The target is a bacterial hydrogenase maturation protease.

Target sequence: MSDSDVRPIVIGLGNPILTDDAIGWRVADVVRNALAPDLQVDIVQVCLGGLSLAEMLVDYHRAIIIDAIMTRDGQPGTVYHLHLTDLPGTLNSASAHDTNLTTALNALRRLGAVVPADGAIEFVAIEAQDVLTFSETCTPAVEASIPSAANTVLRLLGGDSSAS

Starting nanobody, numbered sequentially: QVQLVESGGGLVQPGGSLRLSCAASGFTLSDHLMSWVRQAPGEGFEWVSSITVNGNTFDGDSAKGRFTTSRDDAKNTLYLQMSNLQPEDTGVYYCATEELIGPRQVEISWGQGTQVTVSS

Predicted complex (target, then binder):
């Protein structure tokens, strides 16, 4: 490939029947429907973690992961923009996805796989209130955050075109 | 201070139309994503529709084909044009905007809501 026309991947993480744990899927749907027709982006929704998630990043140079987060004092519905390197400074309280991803990426790199650099892996994280109750609808604050989270992803996808 | 004031709600018959307004103060509405969210009696909140800084709209499933979100930048006002209203559209409709609370953190600010009642 002599062309640097490499598309990013957007991954909506979560479980669509566990209330706020559906947020990644909900936001990914909004992003998919709102993309400009000529913007080349792969968008997937999965309930994965660890090595399985890291394997989805193989042969991508940039990734945006949309996920629920629960922090000690966070307000439900708060939208965060984070890099993979920011996650150790943001204490995990309920997201198992984060604890395995860095290890899995390092293992893949040692095996010769091409994955995005840590600084090119970004998260749009939404502070969840309830990820345990069976429900297909989010809590009020998280429901209201969907368009803001989607807009954040869209800005990231369209905000830096100077590399082209 | 960010403030959002909804108006235009009321009682309509099934099949009717309403236009909701949301007057914004303390910020420039066109610099932010703006949203409509509703809560029906006995149900959770449901995102209805949003408009981006660039003027593109995102619609939730319930709004598709019936509701149109727009804004008037000169009046700093958001609108929701609702048509073919049905009893299940009854609820309190809220205007919401994102509010920057840190360099990489956004919270949602809400208005007080306006009641829409669809009843024969």
């Amino acid at each position: 490939m002599s062309d640097s026309d490499v598309r990013p991947i957007v991954i909506g993480l979560g479980n669509p029947i566990l209330t706020d744990d559906a947020i990644g899927w909900r936001v990914a749907d909004v992003v998919r429907n709102a993309l400009a027709p000529d913007l080349q982006v792969d968008i997937v929704q999965v309930c994965l973690g660890g090595l399985s998630l890291a394997e989805m990043l193989v042969d991508y140079h940039r990734a945006i992961i949309i996920d629920a987060i629960m922090t000690r004092d966070g307000q439900p519905g708060t939208v965060y923009h984070l890099h993979l390197t920011d996650l150790p400074g943001t204490l995990n309280s309920a997201s198992a996805h984060d604890t395995n991803l860095t290890t899995a990426l390092n293992a893949l790199r040692r095996l010769g796989a091409v994955v995005p650099a840590d600084g090119a892996i970004e998260f749009v994280a939404i502070e969840a209130q309830d990820v345990l109750t069976f429900s297909e609808t989010c809590t009020p604050a998280v429901e209201a955050s969907i368009p803001s989270a989607a807009n954040t992803v869209l800005r990231l996808l369209g905000g830096d075109s100077s590399a082209s | 201070q960010v403030q959002l004031v909804e108006s235009g709600g009321g009682l309509v018959q099934p099949g009717g139309s309403l236009r909701l307004s949301c007057a914004a103060s303390g910020f420039t509405l066109s610099d932010h994503l703006m949203s409509w969210v509703r809560q029906a009696p006995g149900e959770g909140f449901e995102w209805v529709s949003s408009i981006t800084v660039n003027g593109n709209t995102f619609d939730g499933d319930s709004a598709k084909g019936r509701f149109t979100t727009s804004r008037d930048d000169a009046k700093n006002t958001l609108y929701l044009q609702m048509s073919n209203l049905q009893p299940e559209d009854t609820g309190v409709y809220y205007c919401a905007t994102e509010e920057l609370i840190g360099p990489r953190q956004v919270e949602i600010s809400w208005g007080q809501g306006t009641q829409v009642t669809v009843s024969s």

All structures and binding outcomes here are computed predictions, and none comes from an assay.

The first mutant combines p.Thr52Asn and p.Phe58Leu in the nanobody's CDR2 with p.Ile108Val in CDR3, and the predicted effect is strongly positive. Thr52 only grazes target Asn151, whereas the Asn52 amide hydrogen-bonds to it. Leu58 also settles against that residue, giving up the phenyl ring's contacts with target Ala34 and Leu154. Val108 keeps target Ala144 but loses Ser145. Elsewhere, binder Glu107 gains a hydrogen bond to target Thr78, and binder Arg104 loses one to target His83. A closer fit around target Asn151 may explain the gain, though no substitution can be credited alone. This mutant becomes the current lead.

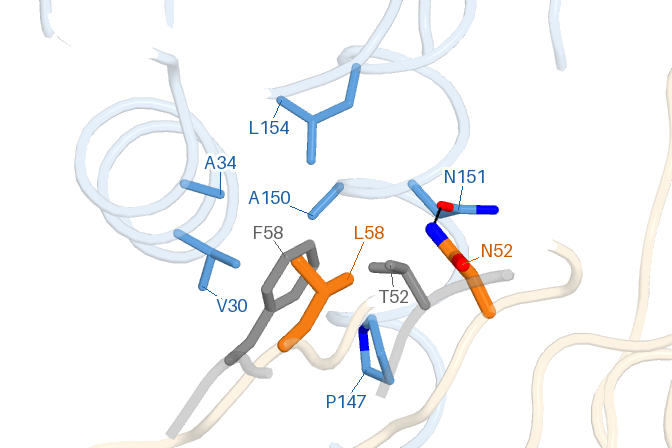
Substitutions p.Phe58Leu and p.Thr52Asn near target Ala34, Asn151 and Leu154, with old side chains gray, new ones orange and target residues blue. Throughout, dashed lines are the polar contacts of just the one model drawn; the text follows the consensus of the predictions, so the two can differ.

Pairing p.Ser35Arg in CDR1 with p.Asn56Gln in CDR2 has a strongly negative predicted effect. In the current lead, Ser35 just reaches target Pro147, and Asn56 brushes target Asp160. The mutant cannot be placed reliably on the target, perhaps because arginine needs far more room than serine.

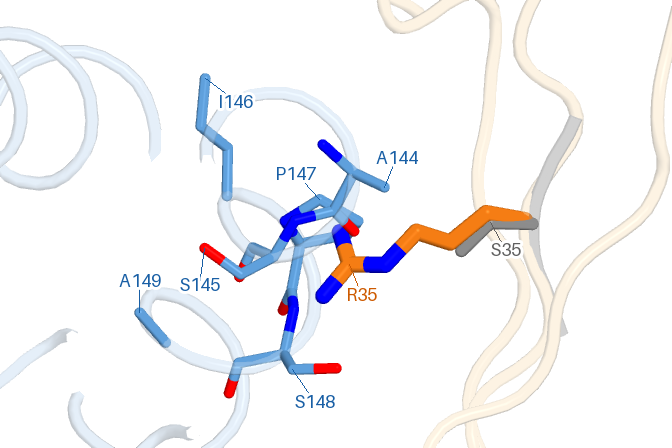
Substitution p.Ser35Arg near target Pro147, overlaid on the current lead's pose.

For p.Ser35Asp, p.Leu58Gln and p.Arg104Glu together, the predicted effect is strongly negative. They put a charge beside target Pro147, make the side chain against target Asn151 polar, and reverse the charge next to target His81. No dependable complex emerges, so the cause remains open.

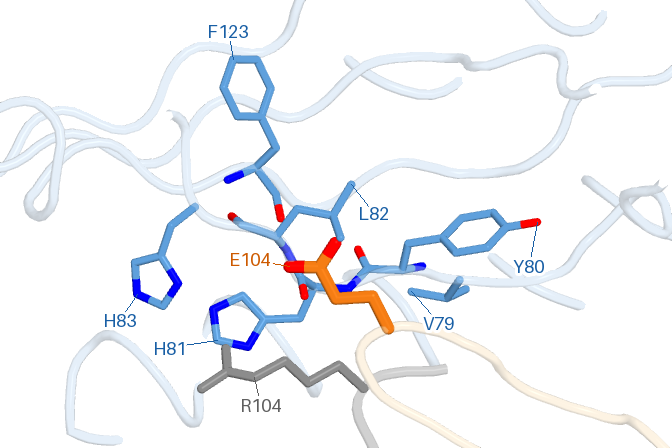
Substitution p.Arg104Glu near target His81 and His83, overlaid on the current lead's pose.

On its own, p.Arg104Gln in CDR3 has a negative predicted effect. Glutamine preserves the backbone pairing with His81 in a target strand but loses arginine's additional hydrogen bond and packing there. That loss may outweigh a new contact between binder Leu58 and target Pro147.

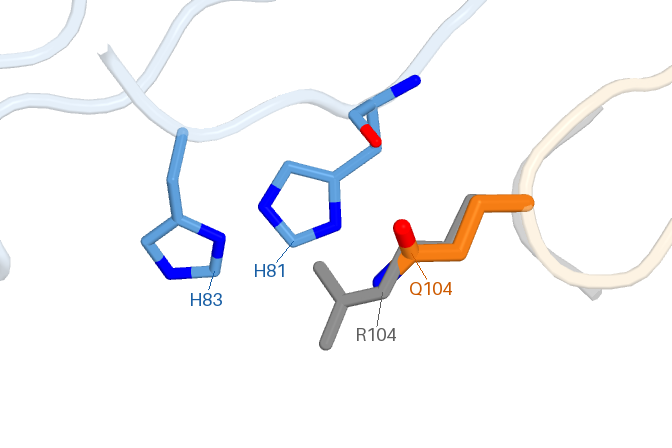
Substitution p.Arg104Gln beside target His81 and His83.

The next mutant joins p.Ser50Thr in CDR2 to p.Glu98Gly and p.Arg104Gln in CDR3, with a strongly negative predicted effect. Ser50 lies at the edge of target Pro147, and Glu98 hydrogen-bonds to target Ser148. Glycine has no side chain to offer that serine, which may contribute, but the mutant's placement is too uncertain to tell.

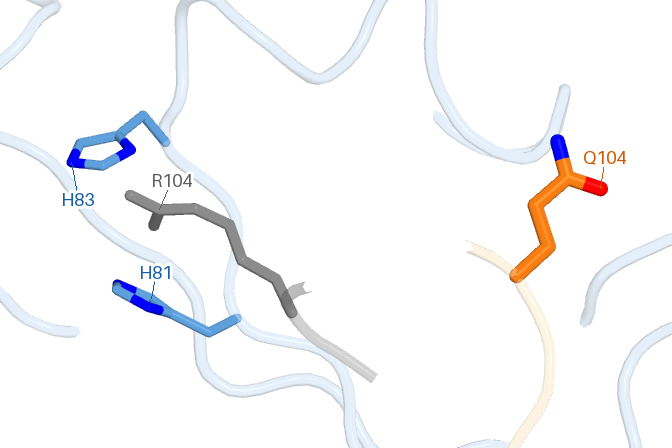
Substitution p.Arg104Gln near target His81 and His83, superimposed on the current lead's pose.

The predicted effect of p.Leu58Arg alone is strongly negative. Leucine rests against target Asn151, while the arginine mutant finds no convincing binding position. A long, charged side chain probably fits poorly on this partly hydrophobic helical surface.

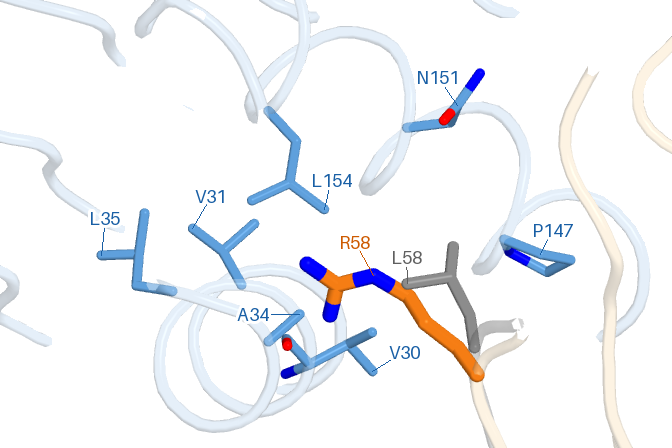
Substitution p.Leu58Arg near target Val30, Ala34 and Asn151, overlaid on the current lead's pose.

With p.Val106Trp in CDR3, the predicted effect is strongly negative. Valine lies against target Val79 and pairs with its backbone, a role suited to a small, strand-favoring residue. Tryptophan leaves the complex poorly defined, plausibly because its bulk keeps the backbones apart.

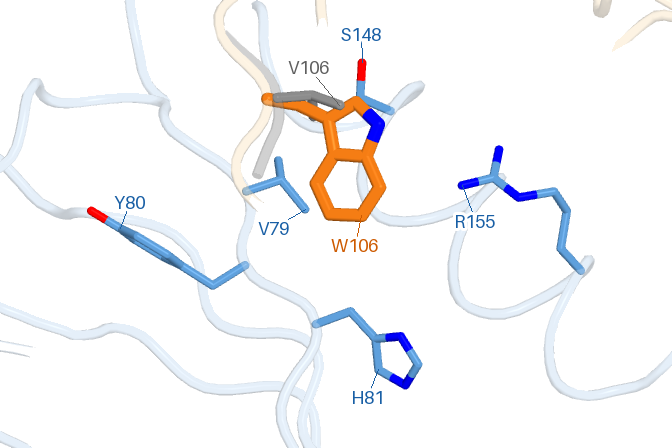
Substitution p.Val106Trp among target Val79, Tyr80, His81 and Ser148.

Combining p.Leu58Tyr with p.Ile101Ser in CDR3 gives a negative predicted effect. Tyrosine extends beyond target Asn151 to Ala34, Leu154 and Asp160, hydrogen-bonding to Asn151 and Asp160. Binder residue 101 skims target Thr78 both before and after. Binder Arg104 also regains its bond to target His83, and binder Gln105 meets target Thr78. These richer contacts do not explain the decline.

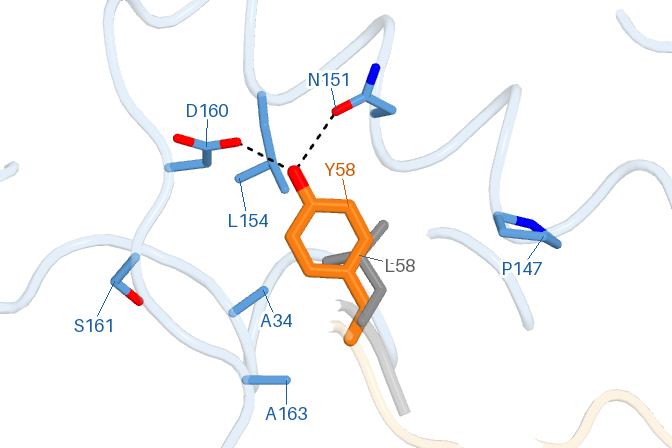
Substitution p.Leu58Tyr with target Ala34, Asn151, Leu154 and Asp160.

A mutant carrying p.Leu33Ile in CDR1 and p.Leu58Ile shows a strongly negative predicted effect. Leu33 covers target Pro147, Ser148 and Asn151, sharing the last with binder Leu58. Isoleucine branches closer to the backbone and may fit this helix less well, but without a trustworthy pose neither substitution can be singled out.

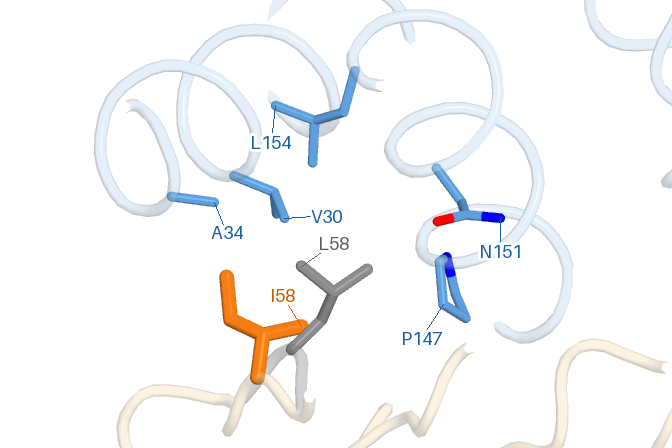
Substitution p.Leu58Ile near target Val30 and Asn151, superimposed on the current lead's pose.

For p.Asn56Leu in CDR2, the predicted effect is strongly positive. Where asparagine scarcely meets target Asp160, leucine lies against Asp160 and Ser162 in the target loop. Binder Asn52 and Asn54 both gain hydrogen bonds to the backbone of target Asp160, and Asn54 adds one to target Ser161. Leucine's nonpolar bulk seems to seat the loop where its polar neighbors can reach it. The substitution joins the current lead.

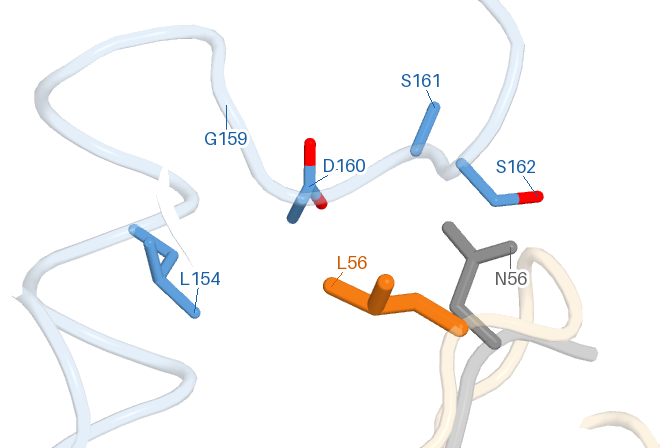
Substitution p.Asn56Leu beside target Asp160, Ser161 and Ser162.

Together, p.Arg104Gly and p.Glu107Gln in CDR3 have a positive predicted effect. In the current lead, Arg104 leans on target His81, hydrogen-bonds to target His83 and forms a salt bridge with target Asp86. Glycine retains only the backbone pairing with His81. Gln107 keeps the bond and packing with target Thr78 but loses target Gln75. Lost contacts do not account for a gain, although glycine's flexibility or the removal of a charge at 107 might ease strand pairing. Both substitutions are carried forward.

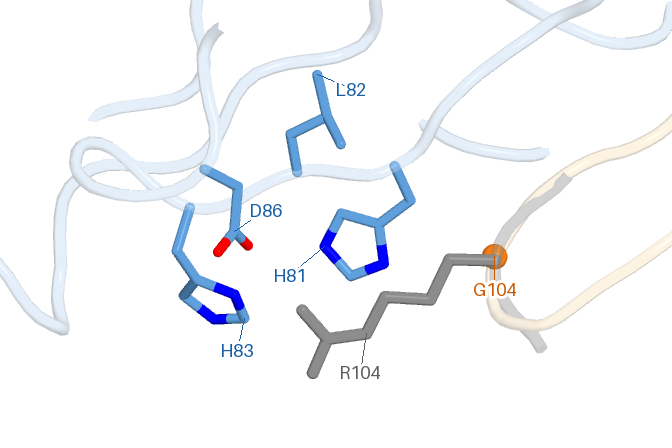
Substitution p.Arg104Gly with target His81, His83 and Asp86.

The CDR3 substitutions p.Glu98Thr, p.Ile101Pro and p.Val106Tyr produce a strongly negative predicted effect. Thr98 still bonds to target Ser148, while Pro101 loses a marginal contact with target Thr78. Tyr106 lies on that threonine instead of pairing with target Val79. Binder Gly104, Gln105 and Gln107 also lose, respectively, the backbone bond to target His81, the packing with target Tyr80 and the bond to target Thr78. The strand pairing appears to come undone, possibly through tyrosine's size or proline's rigidity.

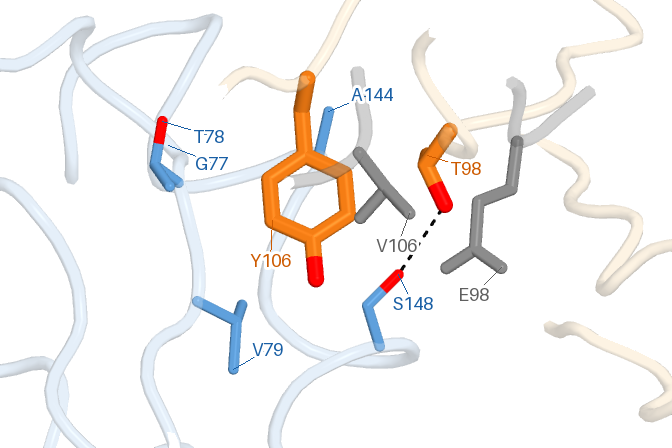
Substitutions p.Val106Tyr and p.Glu98Thr near target Thr78, Val79 and Ser148, with the current lead overlaid on the mutant's pose.

When p.Leu56Arg accompanies p.Gly104Val, the predicted effect is strongly negative. Residue 56 leaves target Asp160 and Ser161 to bond with the backbone of target Ala34. Val104 touches target Tyr80 but no longer pairs with target His81. Binder Asn52 loses its bond to target Asp160, and binder Val106 and Gln107 lose their packing against the target strand. Both loops seem disturbed, so either substitution could be responsible.

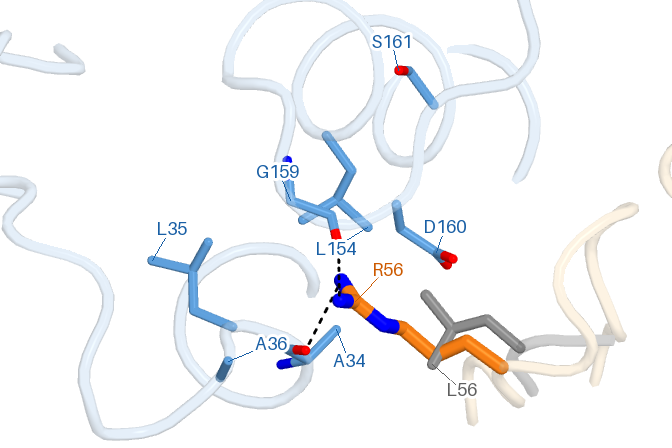
Substitution p.Leu56Arg with target Ala34, Asp160 and Ser161.

A mutant with p.Ser35Asn and p.Leu58Pro has a strongly negative predicted effect. Ser35 sits just beside target Pro147, and Leu58 now contacts target Val30 as well as Asn151. No reliable arrangement is found for the mutant. Asparagine may crowd the target helix, or proline may distort the binder's backbone.

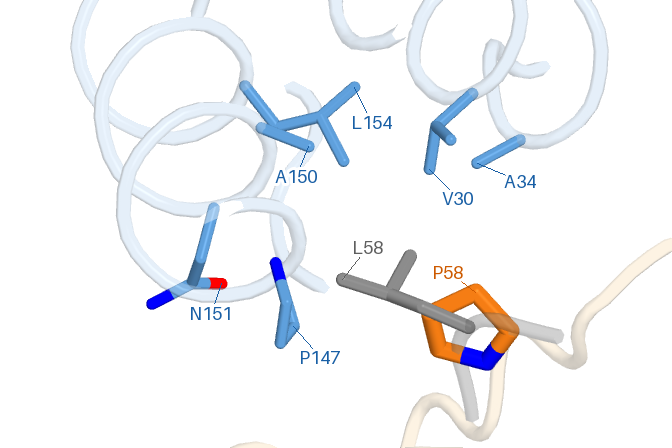
Substitution p.Leu58Pro near target Val30 and Asn151, overlaid on the current lead's pose.

For p.Gly55Asp with p.Leu58Ile, both in CDR2, the predicted effect is roughly neutral. Residue 55 stays at the fringe of target Ser162, and Ile58 keeps target Asn151 while losing Val30. Isoleucine thus seems tolerable here, which casts suspicion on p.Leu33Ile in the earlier pair, although the backgrounds differ. The current lead is unchanged.

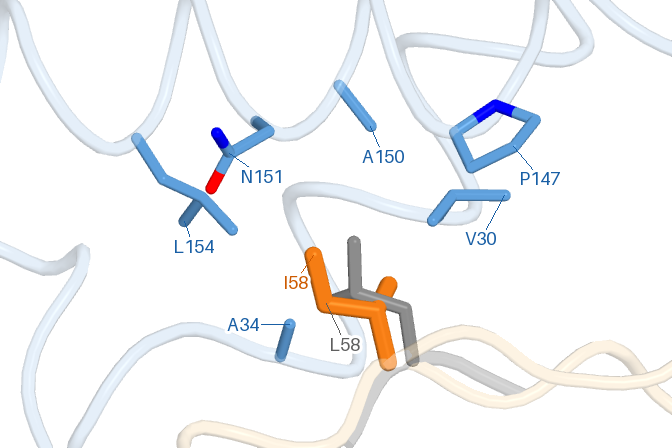
Substitution p.Leu58Ile among target Val30, Pro147 and Asn151.

The best design overall carries p.Thr52Asn, p.Asn56Leu, p.Phe58Leu, p.Arg104Gly, p.Glu107Gln and p.Ile108Val. Their combined predicted effect relative to the start is strongly positive, and the interface is modelled with confidence.

Final sequence: QVQLVESGGGLVQPGGSLRLSCAASGFTLSDHLMSWVRQAPGEGFEWVSSINVNGLTLDGDSAKGRFTTSRDDAKNTLYLQMSNLQPEDTGVYYCATEELIGPGQVQVSWGQGTQVTVSS

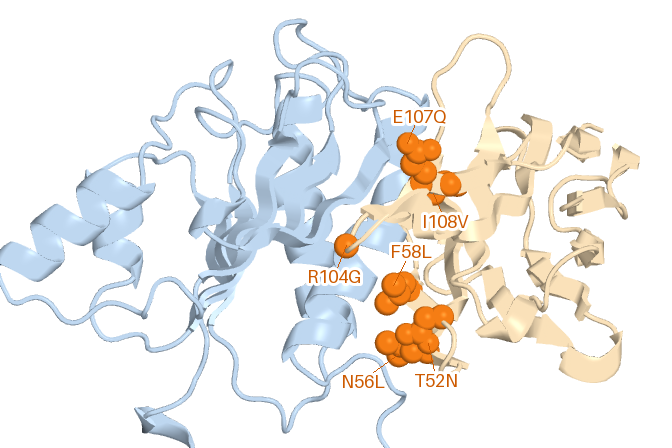
The final complex, with the target pale blue, the binder pale orange and side chains that differ from the start as orange spheres.

The predictions favor a binder that engages the target's helical face, terminal loop and exposed strand. On the helical face, binder Leu33, Val37, Phe45, Trp47, Val108 and Trp110 supply hydrophobic cover around target Pro140, Ala144 and Pro147, while binder Glu98 bonds to target Ser148. In CDR2, the favored pattern is hydrogen-bonding amides at 52 and 54 with leucines at 56 and 58, holding target Asn151 and the loop around Asp160. Leu56 is the only gain traced to a single substitution. Along the strand, the models favor backbone pairing from binder 104 and 106 to target His81 and Val79, best served here by compact Val106 with Gly104 and Gln107 together.

The predictions argue against large aromatics at 106, arginine at 58 and glutamine in place of Arg104. Larger residues at 35 also look unfavorable, though they appear only alongside other substitutions. Extra contacts alone do not ensure better predicted binding.